Client: The target is 8-oxo-dGTP diphosphatase from Spirochaetota.

Target sequence: MRSMRVVAAVIIKDGRIFAAQRNAFGPLAGKWEFPGGKIKEGESPVCALKREIREELGIEIEVHSPFLTVDHSYPTFDITLESYRCSLTEGTITLNEHLSCGWFSLEELERLDWAAADLPIVSHLGRELG

Starting minibinder: DEVEEIKEAARIVQKNLRRLRENYRRFNVSPRQFRRLRRIIRRIRRGFRRNFFFMSEKERRELKRRLREIKELLKEVEEMQ

Predicted starting complex, target first:
Amino acid sequence: MRSMRVVAAVIIKDGRIFAAQRNAFGPLAGKWEFPGGKIKEGESPVCALKREIREELGIEIEVHSPFLTVDHSYPTFDITLESYRCSLTEGTITLNEHLSCGWFSLEELERLDWAAADLPIVSHLGRELG
Amino acid sequence: DEVEEIKEAARIVQKNLRRLRENYRRFNVSPRQFRRLRRIIRRIRRGFRRNFFFMSEKERRELKRRLREIKELLKEVEEMQ
């Protein structure tokens, strides 16, 4: 299978972390993730992340710094997940693609049913914020 | 197996709608996303009909109860938005 390079936003607001829930069908059905998406040809990771967040959630973010890069193998594809520290700058969260979302305390975040590739990001947050 | 897939999808949708109802003041759900939710629910109902005779009586009762709640929750969430 192919490998994918994906960006994800770790958005923190008032000490709470944003997470979103994937579609109800498919191999990752109902799993929680940090929102983001694939980088388009010729697109920087930061531009890709801002675009994906705008499209999926209707908000604007500031991208501050790299947080954690995760390499993960799923049965049918490999992923390199590049996460970034972000803050919300403008807009009200609007669900355009995800089933659900929320702002979670670290404790709440750890109880979500995460996509496997996103788990190391959750663990890293626990070490930094805990 | 399709029976397990539709049961799991129903559990996910029910949990999702309960969460949306509880959080209606904190975020919006777009008209596009409501259409997607309705398509997901229709897919579950079609799968239920297709697999009715492959399910136990207990499974049938549980899925019917869950689908009734999903219908009620969707109505509530739509009215809140």

Consultant: All structures and binding effects here are computed predictions, not measurements.

Client: Trial 1 is N16D, in binder helix 1. With no reliable starting pose, N16 has no assignable contacts. Is the change expected to strengthen binding?

Consultant: No, it is predicted to weaken it. The pose stays uncertain, so contacts cannot explain why. The starting design remains the current lead.

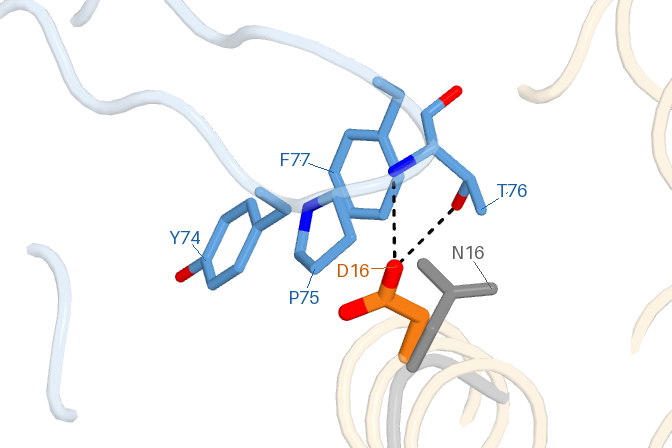
N16D near target Y74, P75, T76 and F77, with the old binder overlaid on the new pose (old side chain gray, new orange, target blue). These views use one predicted model apiece and draw its polar contacts as dashes; the text counts only contacts that most of the models share.

Client: Trial 2 changes the binder loop after helix 1, also without assignable contacts. Is binding lost with S30A?

Consultant: No, a gain is predicted, and S30A is kept. A pose emerges, but A30 makes no consistent target contact, so the benefit may be indirect.

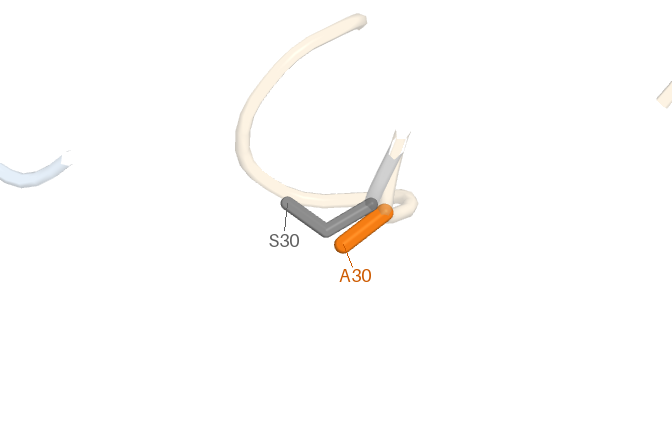
S30A, with the old binder overlaid on the new pose and no target residue near enough to draw.

Client: Trial 3 is I40L, in helix 2, where isoleucine rests against target F25. How is the thermodynamic favourability of binding affected?

Consultant: It is predicted to drop sharply, leaving no dependable pose. Leucine is similarly hydrophobic but branches differently, which may matter in this particular background.

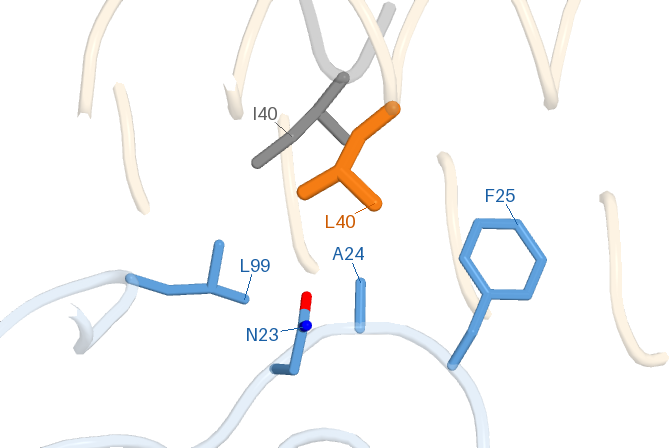
I40L beside target N23, A24, F25 and L99.

Client: Trial 4 is R19H. This helix 1 arginine lies against target W32 and hydrogen-bonds to target S100. Is the change predicted to strengthen binding?

Consultant: No, it is expected to weaken it, and the placement becomes uncertain. Histidine may be too short to serve both partners.

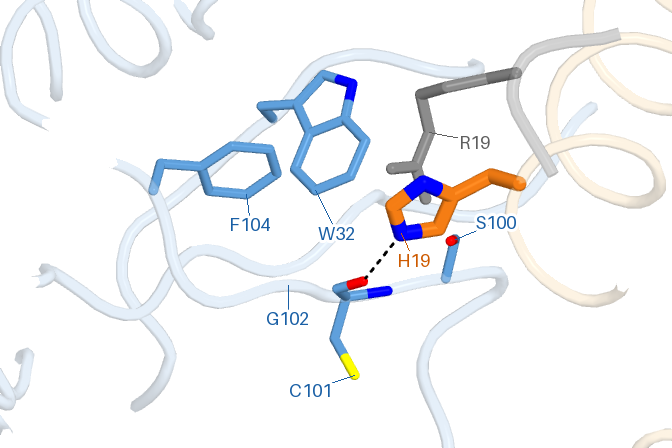
R19H near target W32, S100 and F104.

Client: Trial 5 pairs R19V, at that same position, with R43N in helix 2, where arginine leans on target F25. Is binding lost?

Consultant: Yes, predicted binding declines steeply, with no settled pose. Both replacements may lack the necessary reach, though their effects cannot be separated.

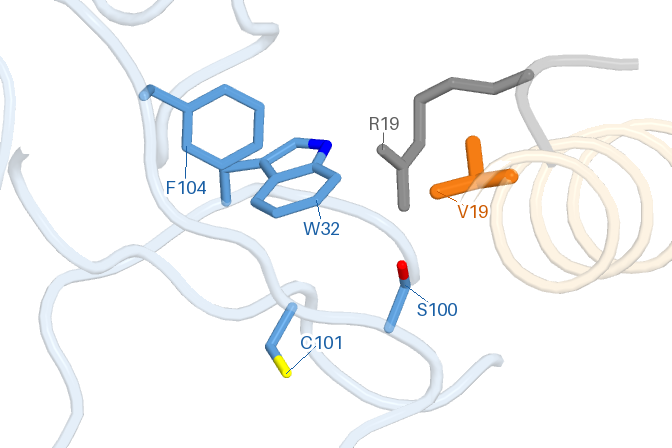
R19V near target W32, S100, C101 and F104.

Client: Trial 6 combines V13L, N16A and N23Q in helix 1 with L63S in helix 3. V13 grazes target A24, while N16 contacts target L99 and hydrogen-bonds to target S100. N23 and L63 have no regular partners. What happens to favourability?

Consultant: It goes up in the model, and all four join the current lead. L13 brushes target L99, and A16 sits against it. Q23 meets target G102 and hydrogen-bonds to the target's W103 backbone, plausibly through glutamine's extra length. Binder R19 and F27 pick up target F104 and R16 respectively, while binder I40 loses target F25. No single change can take the credit.

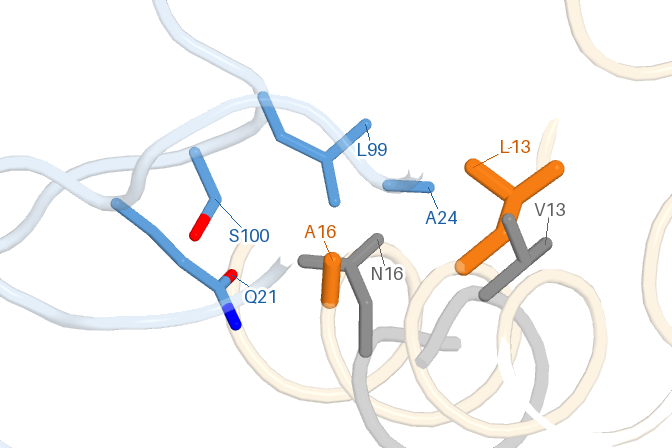
N16A and V13L near target Q21, A24, L99 and S100.

Client: Trial 7 is A9Q, R19E, L20A and R43K. In helix 1, A9 touches target A24 and F25, R19 target W32 and F104, and L20 target S100. R43 meets target F25. Is this expected to strengthen binding?

Consultant: No, it is predicted to weaken it greatly, and no reliable pose remains. Crowding at 9, charge reversal at 19 or lost packing at 20 could each contribute.

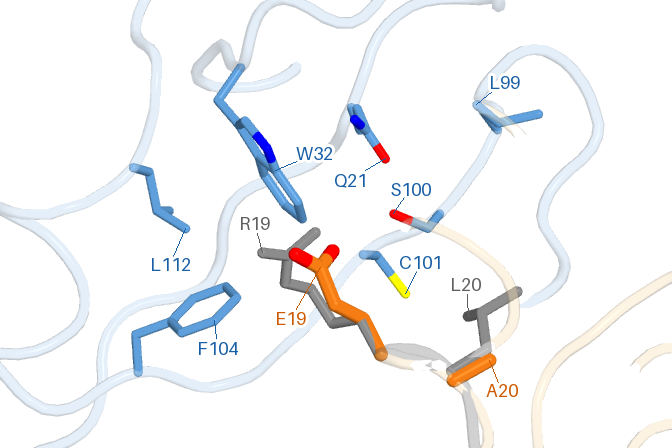
R19E and L20A overlaid on the earlier pose, near target W32, L99, S100 and F104.

Client: Trial 8 returns to the loop, where A30 only skims target I93. Is binding lost with A30P?

Consultant: No, a large gain is predicted, and A30P is kept. P30 nestles against target T94 and L95. Binder F27 gains target I93 and C101, and binder N28 forms a backbone-to-backbone hydrogen bond with that I93. Binder Q23 loses its contacts, while binder R26 eases away from the similarly charged target R16. Proline's ring restricts the backbone, probably holding the loop in a shape that matches the target's loop.

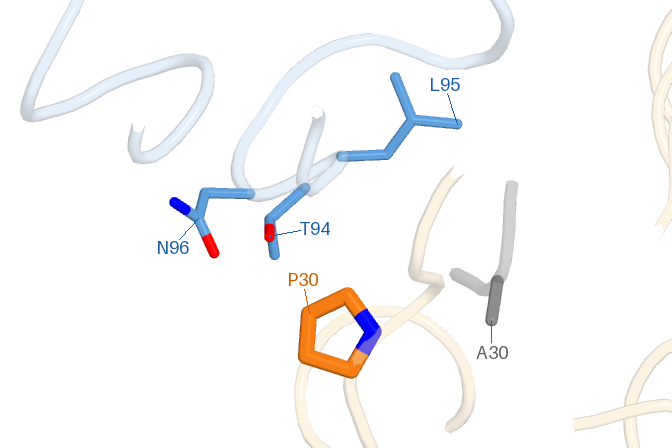
A30P near target T94, L95 and N96, with the old binder overlaid on the new pose.

Client: Trial 9 is A9L with I40N. Both old residues contact target F25, and A9 also meets target A24. How does favourability respond?

Consultant: It falls heavily in the prediction, and the pose is unresolved. Leucine may overfill a tight space, and polar asparagine may suit the aromatic ring poorly.

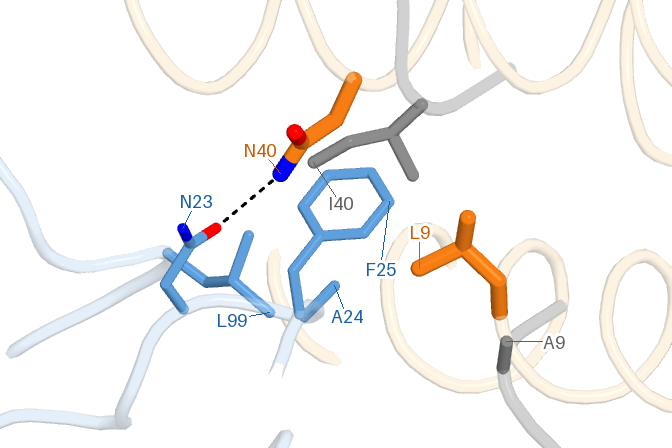
I40N and A9L near target N23, A24, F25 and L99.

Client: Trial 10 combines F27I with I40L. Loop residue F27 touches target I93 and C101, and I40 touches target F25. Is binding expected to strengthen?

Consultant: Yes, that is the prediction, and both enter the current lead. I27 keeps the same partners, while L40 covers target A24 and F25. Binder E5 gains target F25, binder Q23 regains target G102, and the binder's A16 backbone hydrogen-bonds to target S100. Since I40L alone fares badly in trial 3, either the intervening changes accommodate it or F27I compensates.

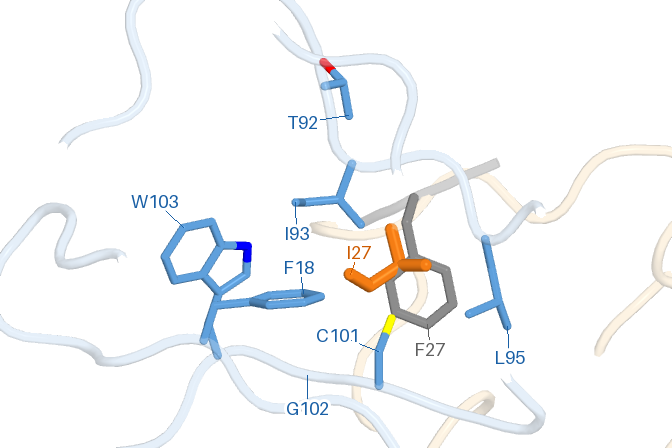
F27I near target F18, I93, L95, C101 and W103.

Client: Trial 11 concerns R32 in helix 2, which hydrogen-bonds to target N96. Is binding lost with R32Y?

Consultant: No, it's predicted to be roughly preserved. Tyrosine also hydrogen-bonds to N96 and adds packing there, without evident benefit. The current lead keeps R32.

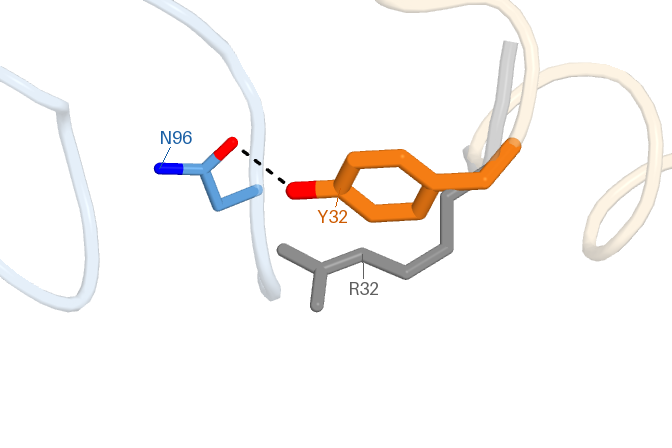
R32Y beside target N96.

Client: Trial 12 is A9V, A16L, I27P and Q33R. A9 contacts target A24 and F25, A16 target L99 and S100, and I27 target I93 and C101. Q33, in helix 2, lies on target L95 and hydrogen-bonds to the target's H98 backbone. How is favourability affected?

Consultant: It goes far down in the model, with no trustworthy pose. The larger side chains may crowd the interface, and proline at 27 may distort the loop.

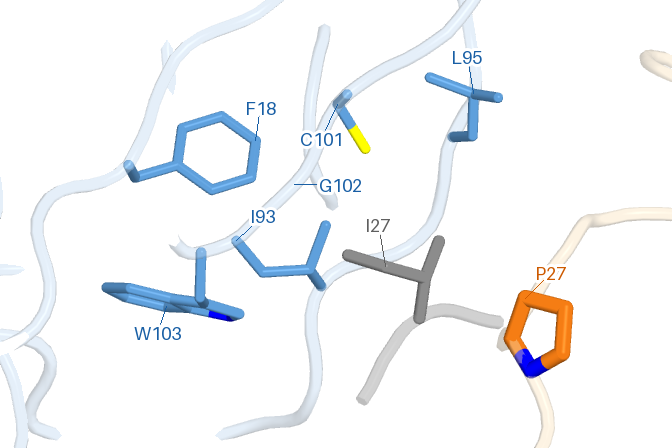
I27P overlaid on the earlier pose, near target F18, I93, L95 and C101.

Client: Trial 13 is E5N, A16D, N28Y and Q33I. E5, in helix 1, touches target F25. N28 pairs backbones with target I93 and L95, and both touches and hydrogen-bonds to target T94. A16 and Q33 sit as just described. Are these changes predicted to strengthen binding?

Consultant: No, they are expected to weaken it a great deal, and the binder cannot be placed reliably. Possible causes include lost hydrogen bonds at 28 and 33, and a charge beside hydrophobic target L99.

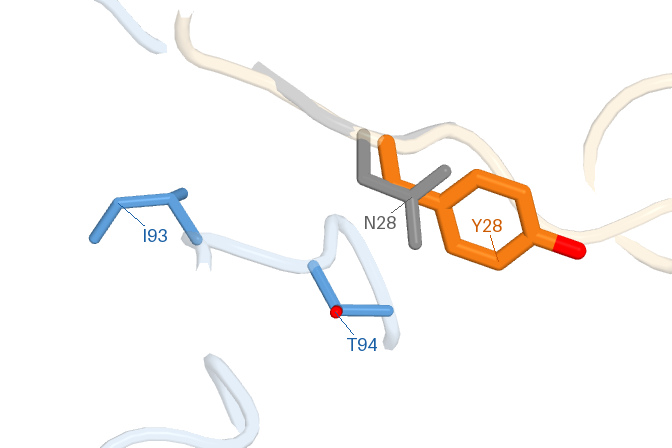
N28Y beside target I93 and T94.

Client: Trial 14 is E5R, Q23K, R36Q and R43E. E5 and R43 contact target F25, and Q23 engages target G102 and W103. R36, in helix 2, hydrogen-bonds to the target's N96 backbone. Is binding lost?

Consultant: Yes, a large decline is predicted. R5, K23 and Q36 hold no lasting contacts, and E43 only grazes target F25. Binder A9 loses target A24, and binder A16 its bond to target S100. These losses apparently outweigh separating binder R26 from target R16.

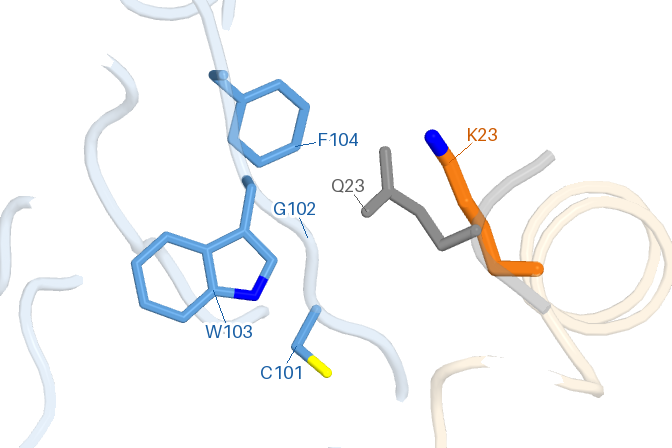
Q23K near target C101, G102, W103 and F104.

Client: Trial 15 is R32K, replacing the arginine whose hydrogen bond to target N96 features in trial 11. How is favourability affected?

Consultant: It is essentially unaffected in the prediction, and R32 stays. Lysine scarcely contacts N96, suggesting that this bond contributes little.

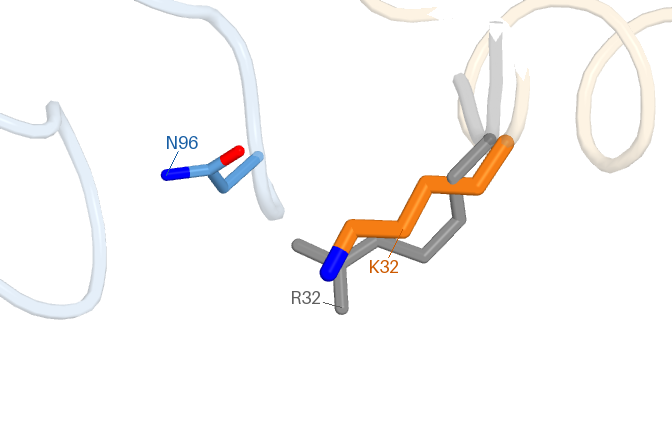
R32K beside target N96.

Client: Trial 16 is L20N, where leucine sits against target L95 and S100. Is it expected to strengthen binding?

Consultant: No, it is predicted to weaken it severely. N20 hydrogen-bonds to target S100 and the target's L99 backbone, but the pose shifts. Binder L13, I27 and P30 gain contacts, while E5, A16 and Q23 each lose one. The new bonds probably cannot repay stripping water from asparagine and losing hydrophobic contact with target L95.

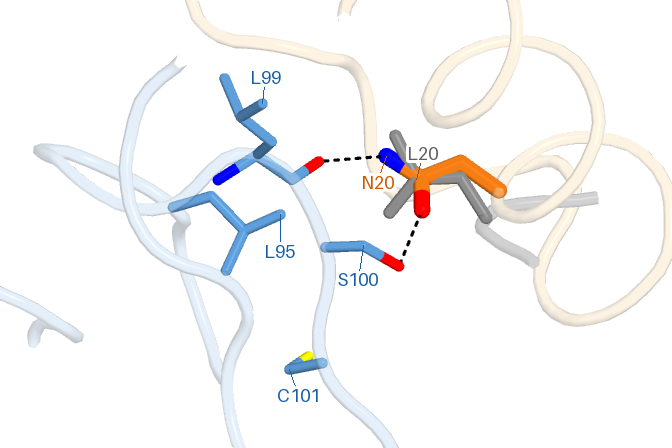
L20N near target L95, L99, S100 and C101.

Client: Which design is best overall?

Consultant: The one from trial 10, predicted to bind far better than the start, with a confidently modelled interface. It carries V13L, N16A, N23Q, F27I, S30P (by way of alanine), I40L and L63S.

Final sequence: DEVEEIKEAARILQKALRRLREQYRRINVPPRQFRRLRRLIRRIRRGFRRNFFFMSEKERRESKRRLREIKELLKEVEEMQ

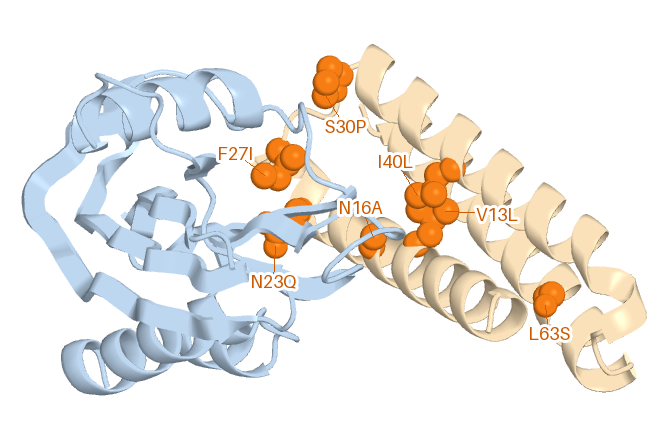
The final complex, with target pale blue, binder pale orange and side chains differing from the start as orange spheres.

Client: What does this target want from a binder?

Consultant: The predictions most clearly favour proline at binder position 30 and hydrophobic leucine at 20, both against target L95. Nearby, binder I27 supplies nonpolar packing, N28 pairs with the target backbone, and Q33 and R36 add hydrogen bonds. Along the target's strands, the predictions favour a long arginine at 19 and, on evidence from combined changes, alanine at 16 and glutamine at 23. Around target A24 and F25, they suggest a small residue at 9, a hydrophobic one at 40 and arginine at 43. Position 32 tolerates tyrosine or lysine.

They argue against aspartate at 16, shortening 19, trading hydrophobic contact for hydrogen bonds at 20 and, less certainly, bulk at 9 or 16.